Edits to a minibinder against a tetratricopeptide repeat-containing protein

The target is a tetratricopeptide repeat-containing protein, or possibly one domain of it: MDTYYTIEEKYLQAVEEVSYGESPKALKLFNEIVTNDPLYARAHFQLGKIYYYEVKEYQTAGYHFKTCMELEPAFPDNYFHYLDLLVFLNMEKQVNIIAKQALNTPGVNAAAIYNLSGLFFEKNKNWAKALAAYQQSFIEVTHKKQKEDVEESIERVKEKMQRGNAYQYHLIE

The starting minibinder is: PTVLERREAAFQRFLADARILERIAETGEMPLDEKDRQIVDYIRATGRNASQFPEDQYLRILRVARDARQVVRERAAAQ

In silico complex, binder last:
Amino acid sequence: MDTYYTIEEKYLQAVEEVSYGESPKALKLFNEIVTNDPLYARAHFQLGKIYYYEVKEYQTAGYHFKTCMELEPAFPDNYFHYLDLLVFLNMEKQVNIIAKQALNTPGVNAAAIYNLSGLFFEKNKNWAKALAAYQQSFIEVTHKKQKEDVEESIERVKEKMQRGNAYQYHLIE
Amino acid sequence: PTVLERREAAFQRFLADARILERIAETGEMPLDEKDRQIVDYIRATGRNASQFPEDQYLRILRVARDARQVVRERAAAQ
């Protein structure tokens, strides 16, 4: 605090440290920010990402992503990362709730949210829901490379559905 | 401080930063690129709800305001 006018200027410094690959310095600064102001939603967003992707402390990451969402539900960038964590942890009830909330938030990348929902259903072998989610992602996607990735996911799930159906018909006879 | 007082303080800090951007847009005292001008237009149209800004736009507001404050501090230190 001795070199900054505002807590927001300290936040900028911490974000710059992330961009330089200085995650330990950034983590210290973000923790100082939330210690001084536990309601600084964007610092919770950044802590969630560091704890999830780098430190791999998933309960701590979940706390921070959830806190950010509760403080600033209109902030669009937090939802993808929170949902990514919930899918990783296979938390079905929370995945459904957070995906729905994200899709109702202006500025959220809907294609990315539907893709995460598709991955969740595919991971849990719910081929029908996985296909439906990936098809919604395909409708929303605007970038050619991402569109090709979603097409591959659609084809992959269709093959799994067809393979399962063929096996079931064979057994019935 | 209370939750309400913390939220009010954060809101007033954001308003101060937004007013700096608006002043720069009006006076031309510092150059603004097209993205910064679009943010000024958005602030004018929607008010001052920081929570709706994507992170990249939020950071741009904070950076311009920081740079403007630094110019003022350097002028004061030179006197």

All structures and binding changes here are computed, not measured, and reflect a structure prediction model's assessment of each variant's interface.

The first mutant carries L62F, in the binder's third helix, where the leucine rests against target E8 and L12. It ranks lower than the starting design, which remains the parent sequence. The phenylalanine keeps the contact with E8 but loses L12, suggesting that a rigid ring fits this spot less well than a branched aliphatic chain.

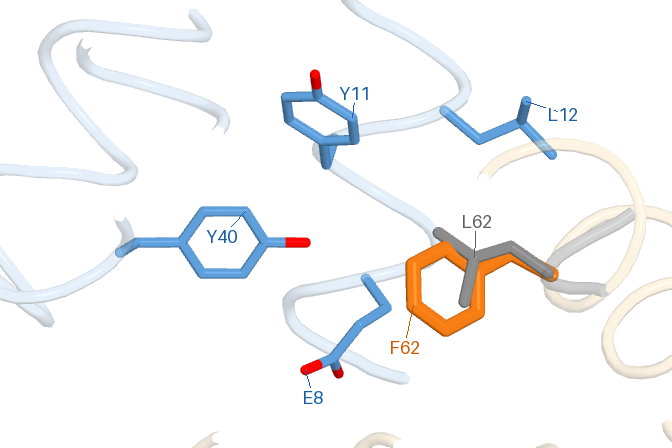
Binder edit L62F, with the old side chain in gray, the new one in orange, and target E8, Y11, L12 and Y40 in blue. Throughout, dashed lines are the polar contacts of just the one model drawn; the text counts only contacts that most of the models share.

P54N replaces a proline that touches target P76 from the loop before the binder's third helix. The edit is predicted to boost binding and enters the parent sequence. The asparagine still touches P76, and its backbone gains a hydrogen bond to target R42. Removing the proline ring may let the loop settle into a better position for that bond.

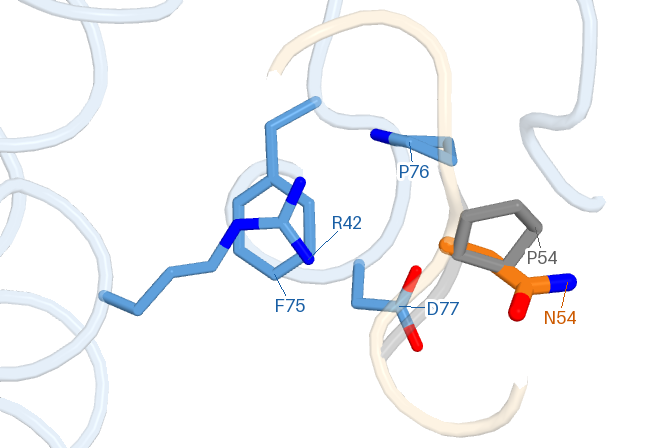
P54N beside target R42, F75, P76 and D77.

The next mutant combines V3W, E55H and R63I. Binder V3 lies against target L39, and binder R63 grazes target L12. Binder E55, at the start of the third helix, forms a salt bridge with target R42, hydrogen bonds to Y11 and Q46, and a backbone hydrogen bond to D77, while nestling against F45 and F75. Predicted affinity decreases sharply, and the edits are dropped. The model cannot place this binder with confidence, so its contacts are unknown. Loss of the glutamate's polar network is a plausible cause, though the three edits cannot be separated.

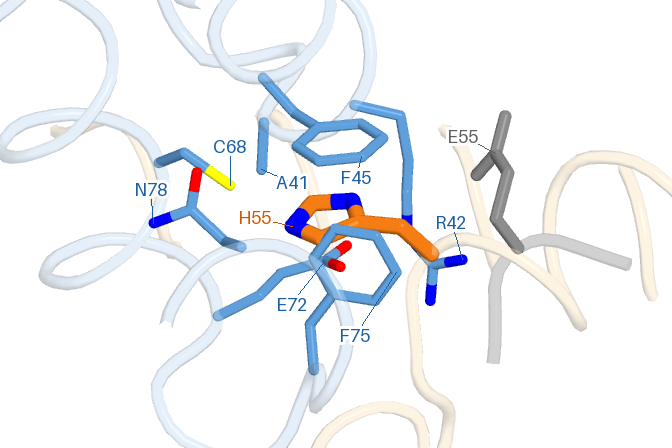
E55H overlaid on the parent's pose, near target R42, F45, E72 and F75.

R69L removes a third-helix arginine that forms a salt bridge with target E9. The predicted effect is negative, so the arginine stays. Leucine finds no lasting contact with the target, presumably because it has neither the reach nor the charge to engage E9.

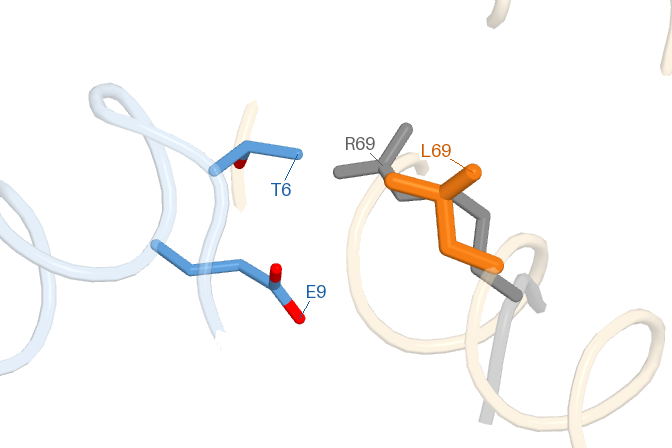
R69L with target T6 and E9.

V3F enlarges the first-helix residue that leans on target L39. The mutant ranks about level with the parent sequence and is not kept. Phenylalanine also meets L39. Elsewhere, binder R6 loses its bonds to target N36 and D37, and binder E55 its backbone bond to target D77, so these may contribute little.

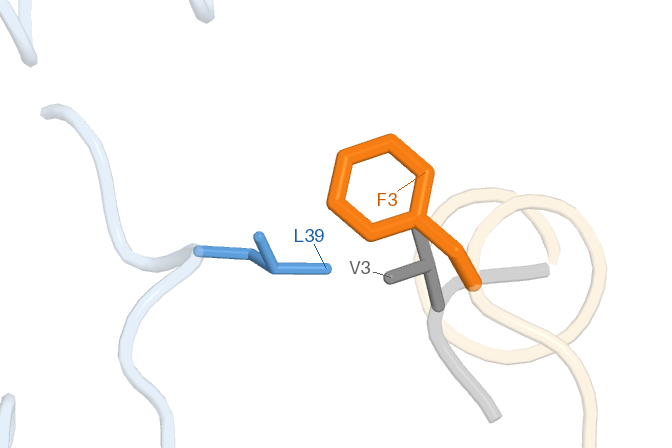
V3F next to target L39.

D41A trims a second-helix aspartate that has no steady partner on the target. Predicted affinity is essentially unchanged, and the parent sequence stands. The alanine has no partner either, consistent with a position that matters little to the interface.

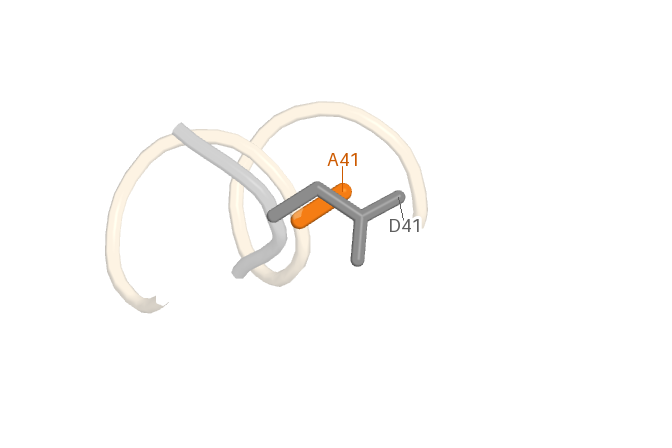
D41A, with no target residue near enough to draw.

S51R, E55W and R69K come together. Binder S51 brushes target R42, E72, A74 and F75, binder E55 holds its network around target Y11, R42 and Q46, and binder R69 pairs with target E9. This mutant ranks far worse and is discarded. The tryptophan lies against target F45, Q46, F75 and D77, but lacks the glutamate's salt bridge and side-chain hydrogen bonds. The lysine only skims E9, and the new arginine has no stable contact. Binder R7 and Q52 gain contacts while R6 loses some. The edits are not isolated, but the result suggests that aromatic bulk cannot replace the lost charge pairs.

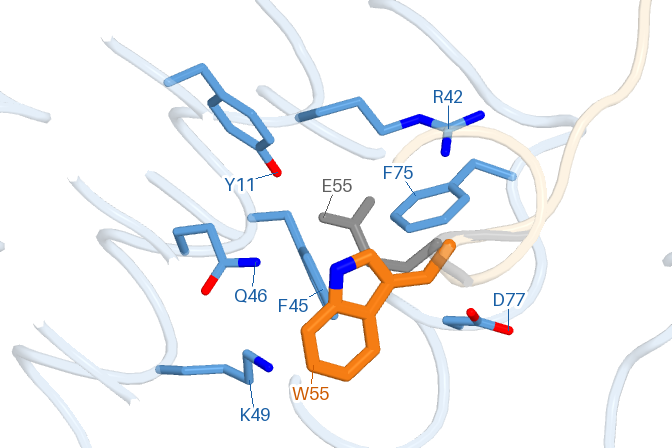
E55W among target Y11, R42, F45, Q46, F75 and D77.

S51Y changes only that second-helix serine, with its glancing contacts around target E72 and F75. The ranking hardly moves, and the edit is left out. Tyrosine does not engage the target consistently. Binder R6 again loses its bonds to target N36 and D37 at no evident cost, a further sign that they are dispensable.

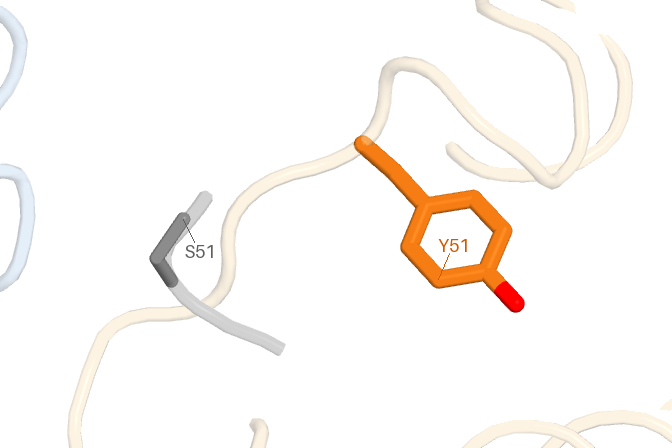
S51Y, with the parent overlaid on the new pose and no target residue close enough to show.

F53Q alters a loop residue whose backbone hydrogen bonds to target R42. It is predicted to diminish binding and is not adopted. Glutamine preserves that bond, but neighboring binder N54 loses its own bond to R42, and binder R6 lets go of target N36. The phenylalanine may help indirectly, by holding the loop in shape.

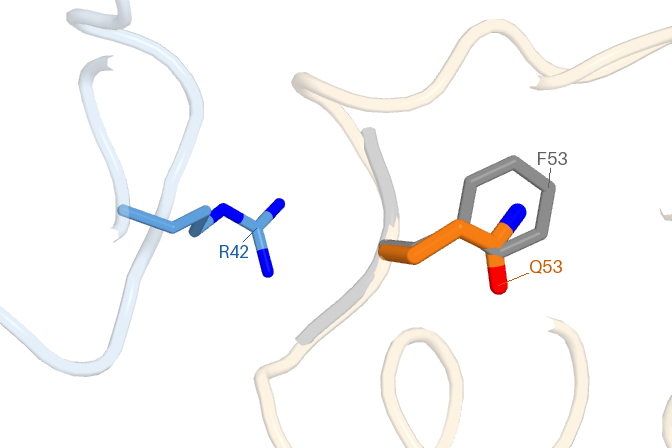
F53Q alongside target R42.

Another mutant joins R6E, L59F and L62F. Binder R6 contacts target N36, D37 and L39, binder L59 sits against target Y11 and V15, and binder L62 against target E8 and L12. The predicted effect is strongly negative, and the parent sequence is retained. The new glutamate has no steady contact, while binder F59 adds target L12 and F62 keeps only L12. Binder Y58 loses its contacts with target Y11 and Y40, and binder N54 its bond to target R42. Two rings on adjacent helical turns may crowd this patch, although the charge reversal near target D37 could also contribute.

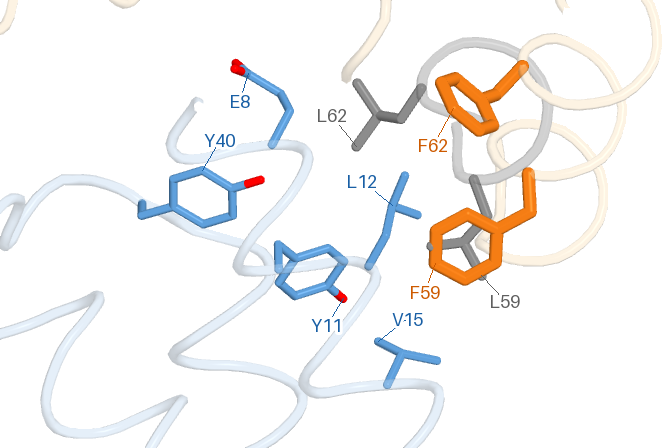
L59F and L62F facing target E8, Y11, L12, V15 and Y40.

D33E, S51R and R75L are made together. Binder D33, in the second helix, and R75, in the third, have no regular target contact, and S51 has only its light ones. Predicted affinity increases, and all three edits pass into the parent sequence. None of the new side chains holds the target steadily. However, binder R7 gains a salt bridge to target E72 and a hydrogen bond to the backbone of L39, and binder Q52 bonds to the backbone of target A74, while binder R6 loses its bond to target N36. The benefit seems indirect and cannot be assigned to any one edit.

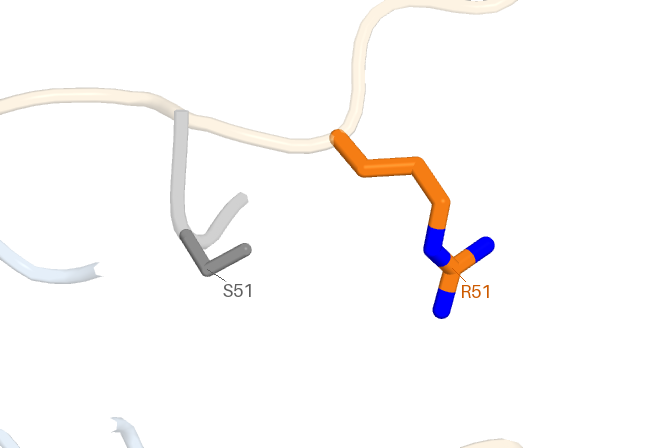
S51R, with the parent placed on the new pose and no target residue within drawing range.

E55D keeps the charge but shortens the side chain that reaches target Y11, R42 and Q46. The mutant ranks worse, so glutamate remains. Aspartate touches target F75 and D77, but loses the salt bridge and hydrogen bonds and puts its negative charge close to that of D77. This single edit suggests that the site needs glutamate's length, and that charge alone is not enough.

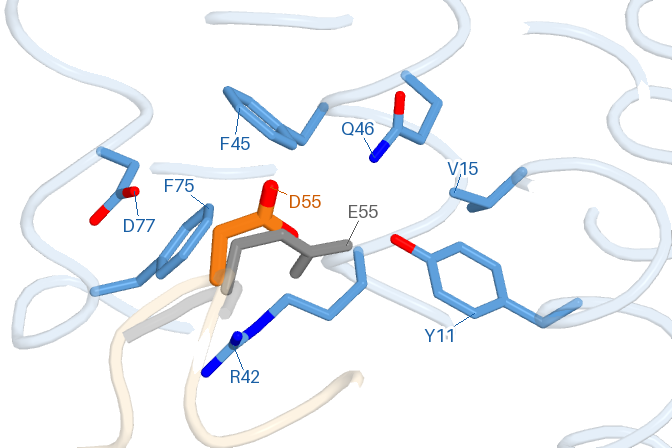
E55D surrounded by target Y11, R42, F45, Q46, F75 and D77.

L62K puts a positive charge where the leucine now contacts only target E8. Predicted affinity decreases, and the edit is rejected. Lysine forms a salt bridge with E8 and touches target L12, yet binder R7, Q52 and R66 lose contacts with target E72, A74 and E9, respectively. Those losses, or the cost of partly burying a charge, may outweigh the new pair. As with phenylalanine, the replacement appears to fit less well than leucine.

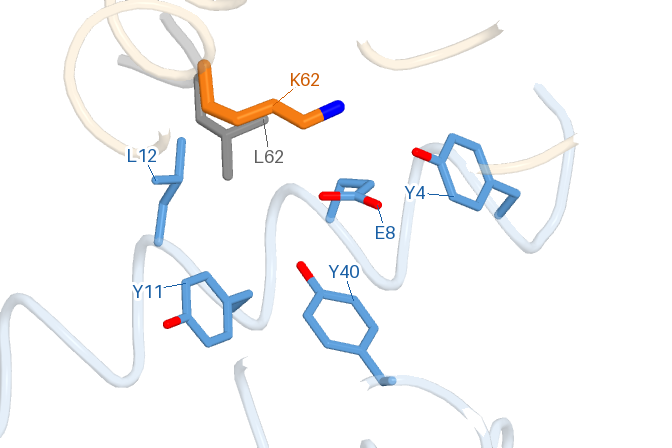
L62K with target Y4, E8, Y11, L12 and Y40.

Q38L replaces a second-helix glutamine that makes no persistent target contact. The mutant ranks higher and becomes the parent sequence. Leucine makes no such contact either, but the binder shifts its pose. Its first helix leaves target L39, bringing binder V3 and L4 against target P106 and letting binder R7 bond to the backbone of target A74. Leucine may stabilize the second helix or alter the binder's internal packing, though the contacts do not reveal why the pose moves.

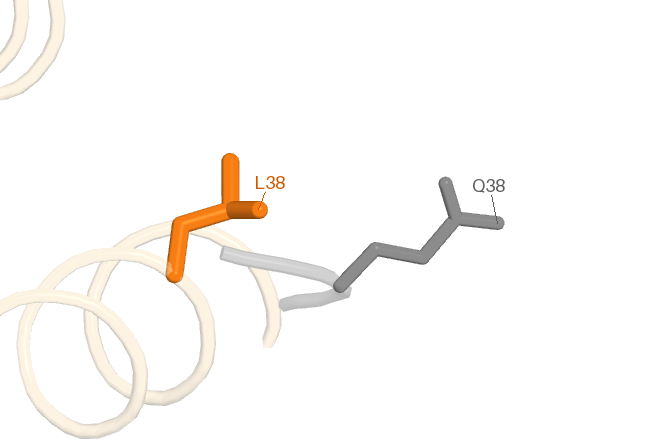
Q38L, with the parent superimposed on the new pose and no target residue near enough to appear.

I43V shortens a second-helix side chain that rests on target T6, E8 and E9. The edit is predicted to diminish binding greatly and is not kept. Valine has no steady hold on the target, and the pose shifts again, undoing the first helix's new contacts with target P106 and A74. Binder L62 and R66 regain contacts with target L12 and E9, evidently too little to compensate. Isoleucine's extra carbon may brace the whole arrangement.

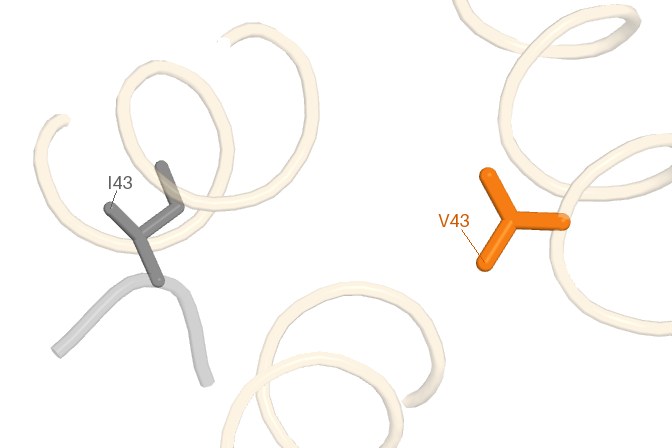
I43V, with the parent aligned to the new pose and no target residue close enough to draw.

The best design carries D33E, Q38L, S51R, P54N and R75L. It ranks far better than the start, and its interface is predicted with confidence. Its sequence is: PTVLERREAAFQRFLADARILERIAETGEMPLEEKDRLIVDYIRATGRNARQFNEDQYLRILRVARDARQVVRELAAAQ

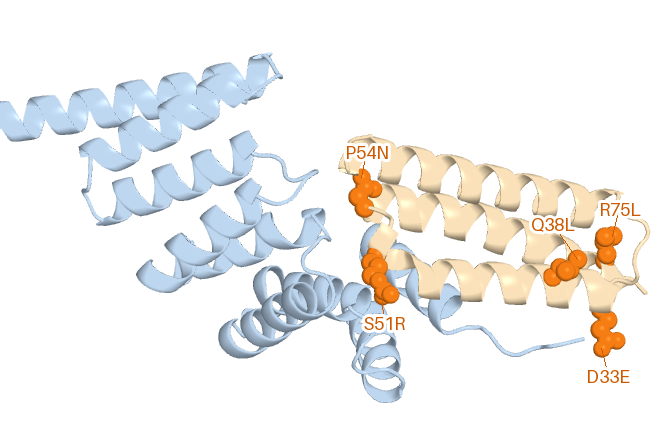
The final complex, with the target in pale blue, the binder in pale orange and side chains that differ from the start as orange spheres.

For this target, the predictions favor a binder anchored by glutamate at position 55, long enough to reach target Y11, R42 and Q46. The preceding loop does best with F53 and N54, and offers backbone hydrogen bonding to target R42. Binder Y58, L59 and L62 cover the patch around target E8, Y11 and V15, with leucine preferred at 62. Arginine at 69 suits target E9, and binder R66, never varied, pairs with target E16. In the second helix, the predictions favor isoleucine at 43, against target T6, E8 and E9, and leucine at 38, away from the interface.

They disfavor shortening binder residues 43 or 55, removing the charge at 69, glutamine at 53, and phenylalanine or lysine at 62. Rings at 55 or 59 appear only in combinations that rank far lower. Binder positions 3, 41 and 51 tolerate the single edits tried, with no predicted gain.